Q: A proline sits in a loop of the target, AclJ, at the site this antibody Fv faces. Here is AclJ: MDEAVRRALAIDKSSPARDRTVDITTIGRRSGRPRRIEIWFYRADGKVYLSSMPAKRGWYANLKANPAFTFHLKNGVVADLPATAVPVTDEAERRRVFAHFVDDLNQPGNPGRIAQPTHVEDWVAGSPLMEISFDE

The starting heavy and light chains are: VH: QVQLVQSGAEVKKPGSSVKVSCKAFGGNFRRLYYSWVRQAPGQGLEWMGRIFPRADNTNYAQKFQGRVTLIADKSTNTAYMELSSLRSEDTAVYYCAGMGIINHRLVIYIWGQGTMVTVSS VL: DIQMTQSPSSLSASVGDRVTITCRASQGIDNLVAWYQQKPEKAPKSLIYAANKLLSGVPSRFSGSGSGTDFTLTISSLQPEDFATYYCQQTYDVPRTFGGGTKVEIK

What kind of evidence do we have?

A: Every structure and binding outcome here is computed, and none is measured. Numbering is sequential along each chain. Each candidate is compared with the reference, the best design so far.

Q: True or false: heavy F52Y weakens binding.

A: True, it is predicted to be far weaker. Heavy Phe52, in CDR-H2, rests against the target's Pro67 and Ala68. Tyrosine gives no reliable binding pose, so perhaps this nonpolar patch cannot accommodate the added hydroxyl.

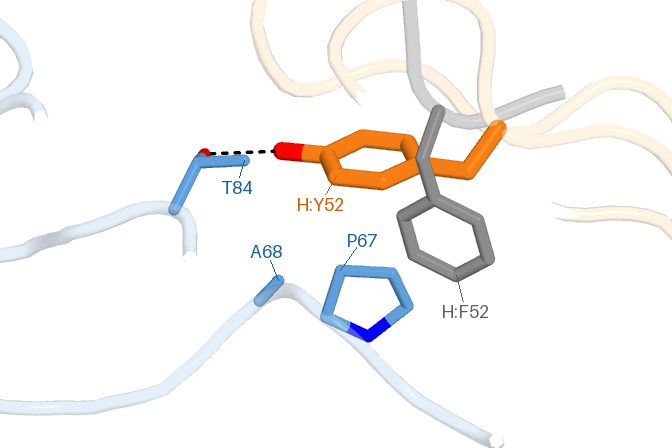
Heavy F52Y beside target Pro67, Ala68 and Thr84, with the old side chain gray, the new one orange and the target's residues blue. In every panel, a dashed line is a polar contact in that particular model; the text counts only contacts that most of the models share.

Q: Would heavy Y109D leave binding unaffected?

A: No, predicted binding drops steeply. Heavy Tyr109, in CDR-H3, has no consistent target contact, yet aspartate leaves the pose uncertain. Contacts do not explain this; the ring may support the antibody's own structure.

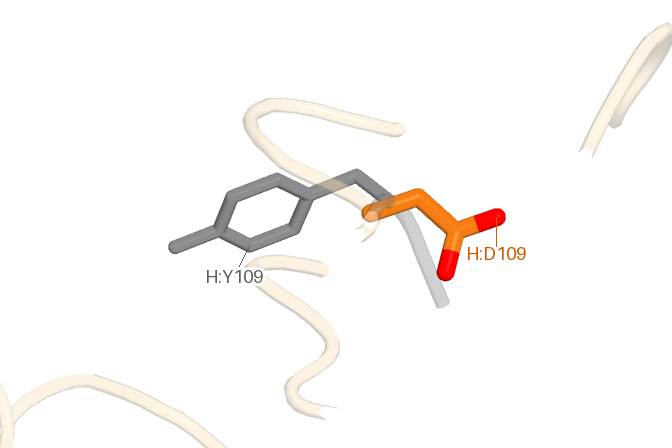
Heavy Y109D overlaid on the reference pose, with no target residue close enough to draw.

Q: What is the verdict on heavy F52L?

A: Unfavourable; modelled binding falls a long way. Leucine is still hydrophobic, but no dependable pose replaces the phenylalanine's fit against target Pro67 and Ala68. With the tyrosine result, this suggests a need for a flat, wholly nonpolar ring.

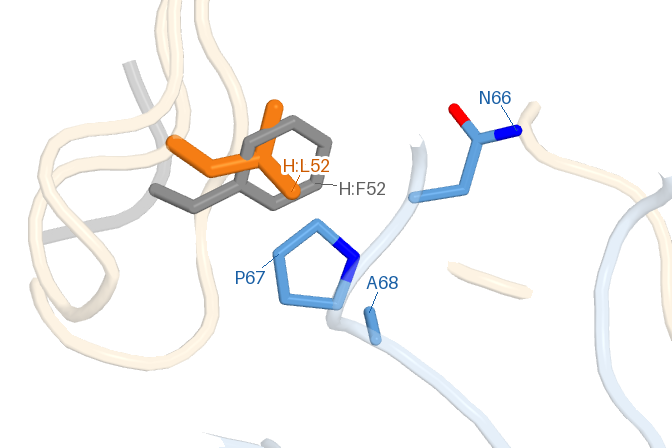
Heavy F52L beside target Asn66, Pro67 and Ala68.

Q: Will AclJ be bound less tightly after heavy N57E?

A: Yes, much less tightly in the prediction. Heavy Asn57, in CDR-H2, hydrogen-bonds to the backbone of target Lys64 and lies against Pro67. Glutamate yields no trustworthy pose. It is longer and charged, and cannot donate a hydrogen bond as the amide can.

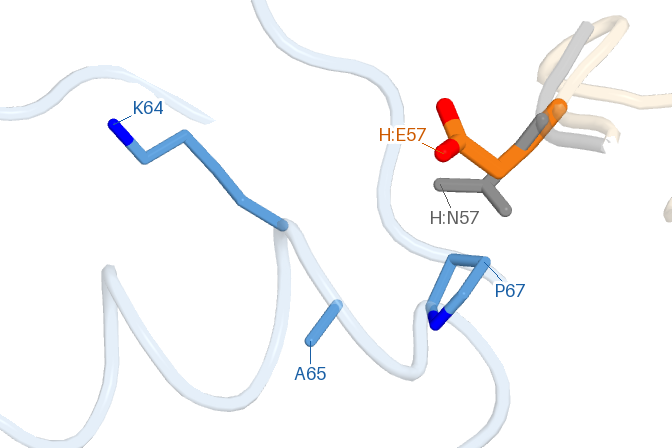
Heavy N57E overlaid on the reference pose, near target Lys64, Ala65 and Pro67.

Q: Is heavy R30T expected to increase affinity?

A: No; a large decrease is expected. Heavy Arg30, in CDR-H1, only grazes target Asp135, and with threonine the pose is unresolved. So faint a contact explains little, though positive charge may help near the target's acidic tail.

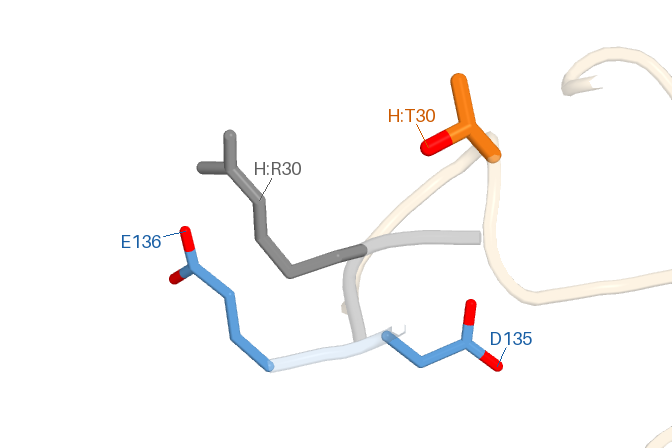
Heavy R30T overlaid on the reference pose, near target Asp135 and Glu136.

Q: Can I order heavy I101L without worrying about losing binding?

A: Going by the prediction, yes; binding should improve. Heavy Ile101, in CDR-H3, contacts target Ala68, while leucine reaches Phe69 as well. Moving the branch farther from the backbone probably suits this hydrophobic strand surface. This candidate becomes the reference.

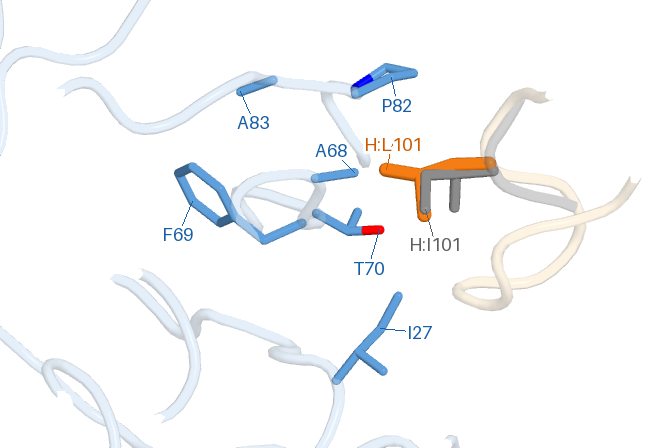
Heavy I101L among target Ile27, Ala68, Phe69, Thr70, Pro82 and Ala83.

Q: True or false: heavy L101F makes a weaker binder.

A: True, much weaker as modelled. Phenylalanine keeps leucine's contacts and adds target Ile27 and Thr70, but heavy Phe52 loses its contact with Ala68. The larger ring may disturb the neighbouring fit, so touching more residues need not help. Leucine stays.

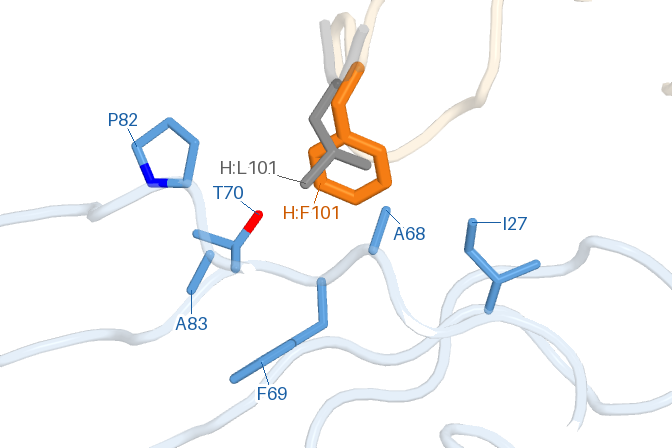
Heavy L101F among target Ile27, Ala68, Phe69, Thr70, Pro82 and Ala83.

Q: Is it true that heavy R105L leaves binding unchanged?

A: No, predicted binding rises. Arginine and leucine both lie against target Pro34 from this CDR-H3 position, so the contacts alone do not explain the gain. Leucine plausibly offers the proline a compact nonpolar partner without bringing a charge near target Arg33. It joins the reference.

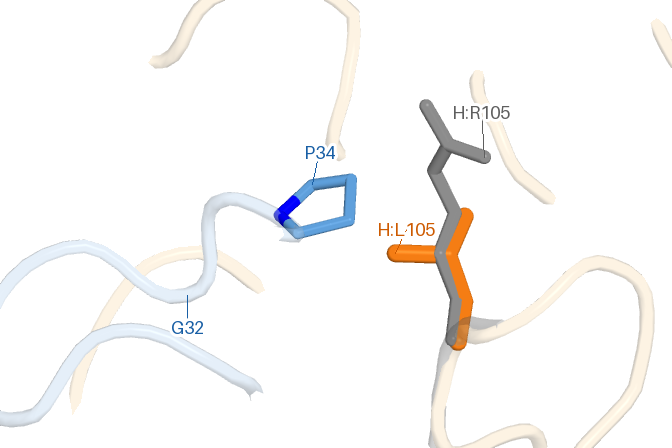
Heavy R105L beside target Gly32 and Pro34.

Q: What verdict would you give heavy N57D?

A: Strongly unfavourable; computed binding goes down. Aspartate matches asparagine's size, yet the pose that held target Lys64 and Pro67 becomes uncertain. Both acids fare badly here, which points to negative charge or the lost hydrogen-bond donor rather than length alone.

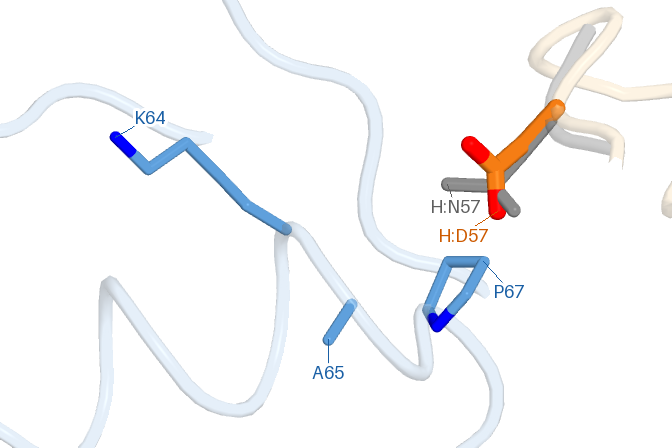
Heavy N57D overlaid on the reference pose, near target Lys64, Ala65 and Pro67.

Q: Will the target be held less tightly after heavy L105W?

A: Yes, far less tightly, the prediction says. Tryptophan meets target Pro34 as leucine does, but light Tyr92 loses a backbone-to-backbone hydrogen bond with target Gly32. The bulky ring may unsettle the light chain's seating, so being hydrophobic seems insufficient here.

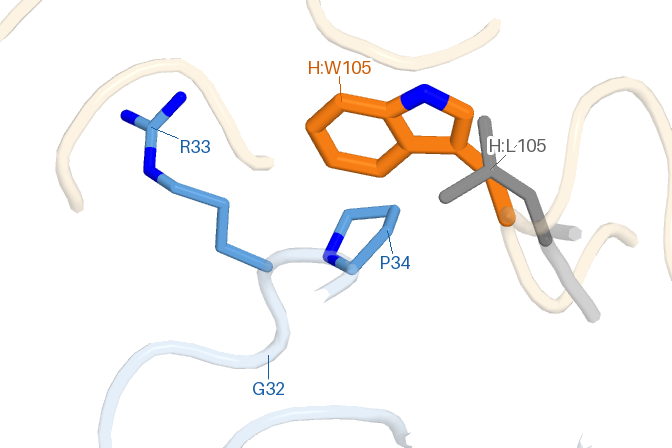
Heavy L105W beside target Gly32, Arg33 and Pro34.

Q: Should heavy R54Y raise affinity?

A: No; a decrease is expected. Heavy Arg54, in CDR-H2, lies along target Thr84 and hydrogen-bonds to Ser133. Tyrosine merely brushes target Pro67, and the antibody shifts. Heavy Arg31 gains a bond to the target's Ala83 backbone. Heavy Tyr33 trades target Ala68 and Thr84 for Asn66, which heavy Arg50 releases. Arginine's long polar reach probably helps fix the orientation.

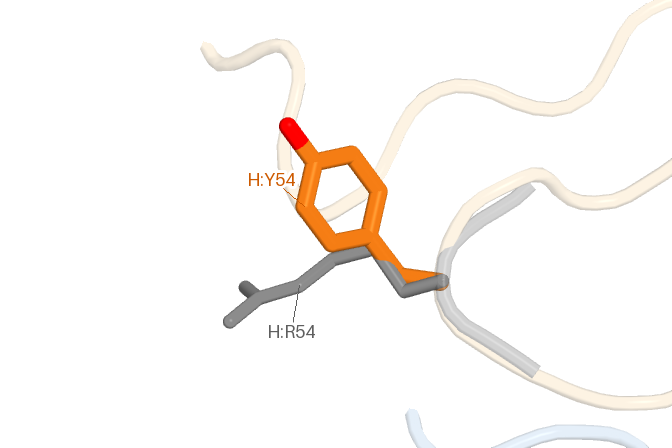
Heavy R54Y with the reference overlaid on the new pose, and no target residue close enough to draw.

Q: Could I order heavy Y33N without fear of losing binding?

A: Yes, on the prediction; binding should get stronger. Heavy Tyr33, in CDR-H1, contacts target Ala68 and hydrogen-bonds to Thr84 and Asp135. Asparagine keeps only a faint touch on Ala68, but heavy Arg54 gains a hydrogen bond to the backbone of target Phe134. The smaller side chain may let that arginine settle better. This is the new reference.

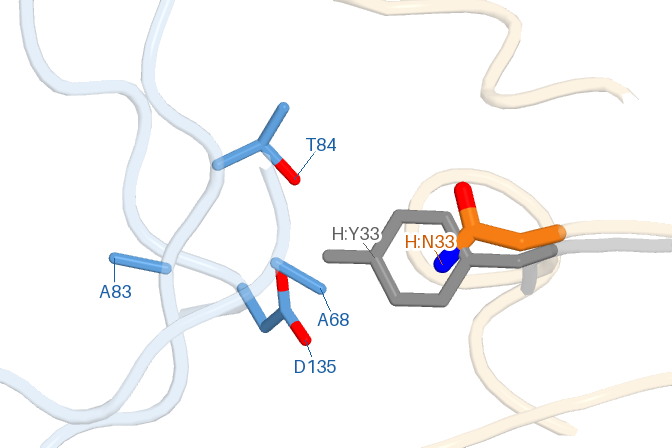
Heavy Y33N near target Ala68, Ala83, Thr84 and Asp135.

Q: True or false: with heavy Asn33 in place, heavy R54Y weakens binding.

A: True, and the predicted loss is large. Heavy Arg54 now engages target Thr84, Ser133 and Phe134 and forms a salt bridge with Asp135, whereas tyrosine holds no lasting contact. The pose slides, bringing heavy Phe52 off target Ala68 and onto Asn66, and heavy Ala55 and Asn57 onto target Ala65. Heavy Arg50 loses its hydrogen bonds. The arginine appears to have more to lose in this setting.

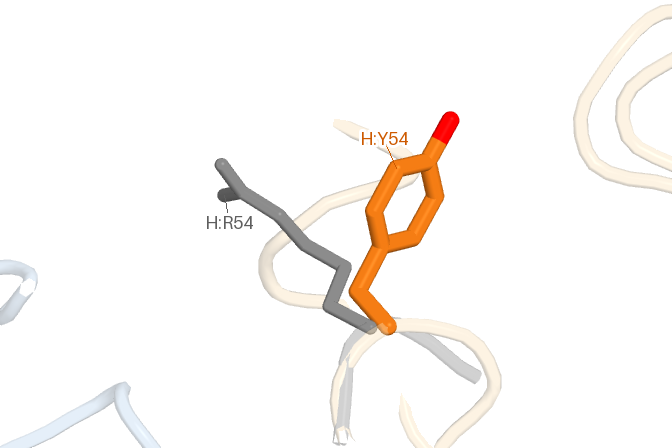
Heavy R54Y with the Asn33 reference overlaid on the new pose, and no target residue close enough to draw.

Q: Would binding be unaffected by heavy R50L?

A: No, modelled binding drops. Heavy Arg50, in CDR-H2, hydrogen-bonds to target Asn66 and the Ala65 backbone. Leucine, shorter and nonpolar, cannot make those bonds and has no stable contact with AclJ. Arginine stays.

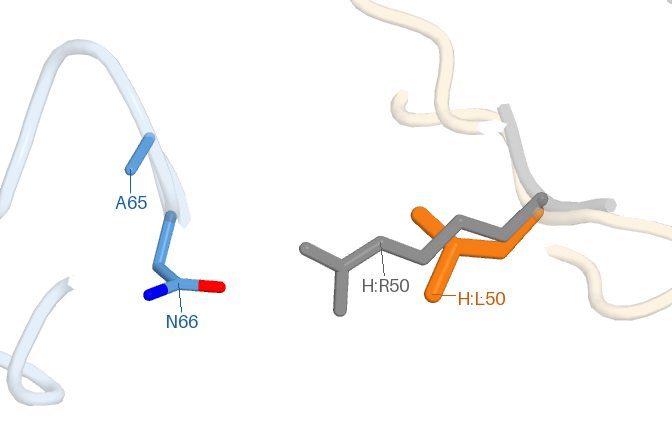
Heavy R50L near target Ala65 and Asn66.

Q: Which design is best overall?

A: The one carrying heavy Y33N, I101L and R105L, with a confident modelled interface and far better predicted binding than the start: VH: QVQLVQSGAEVKKPGSSVKVSCKAFGGNFRRLNYSWVRQAPGQGLEWMGRIFPRADNTNYAQKFQGRVTLIADKSTNTAYMELSSLRSEDTAVYYCAGMGLINHLLVIYIWGQGTMVTVSS VL: DIQMTQSPSSLSASVGDRVTITCRASQGIDNLVAWYQQKPEKAPKSLIYAANKLLSGVPSRFSGSGSGTDFTLTISSLQPEDFATYYCQQTYDVPRTFGGGTKVEIK

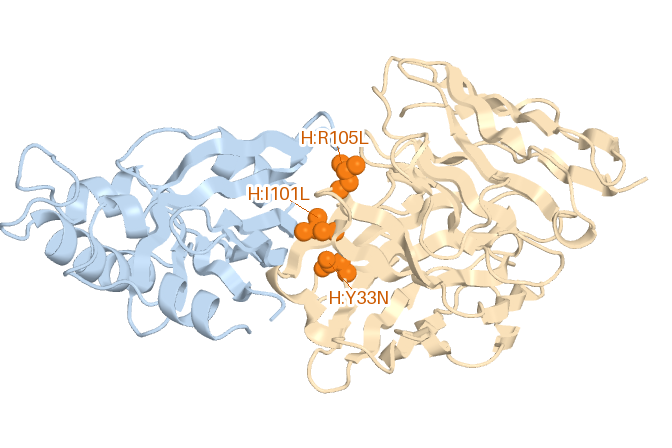
The whole final complex, with the target pale blue, the binder pale orange and the side chains that differ from the start as orange spheres.

Q: What does AclJ want from a binder?

A: The predictions favour a nonpolar centre of well-fitted side chains: heavy Phe52 on target Pro67 and Ala68, heavy Leu101 on target Ala68, Phe69 and Pro82, and heavy Leu105 on target Pro34. Around it they favour hydrogen-bond donors: heavy Arg50 and Asn57 for the target's Lys64 to Asn66 stretch, and heavy Arg54 for target Ser133 to Asp135. Heavy position 33 does better with asparagine than tyrosine.

Heavy His104 on target Thr25 and Thr70, and light Asp30, Leu32 and Tyr92 on target Ser31 to Arg33, also contribute contacts, though no substitution tests them.

The predictions argue against bulky aromatics at heavy 101 and 105, acids at heavy 57, tyrosine or leucine at heavy 52, and removing the arginines at heavy 50 and 54. They also favour keeping heavy Arg30 and Tyr109, however little these touch the target.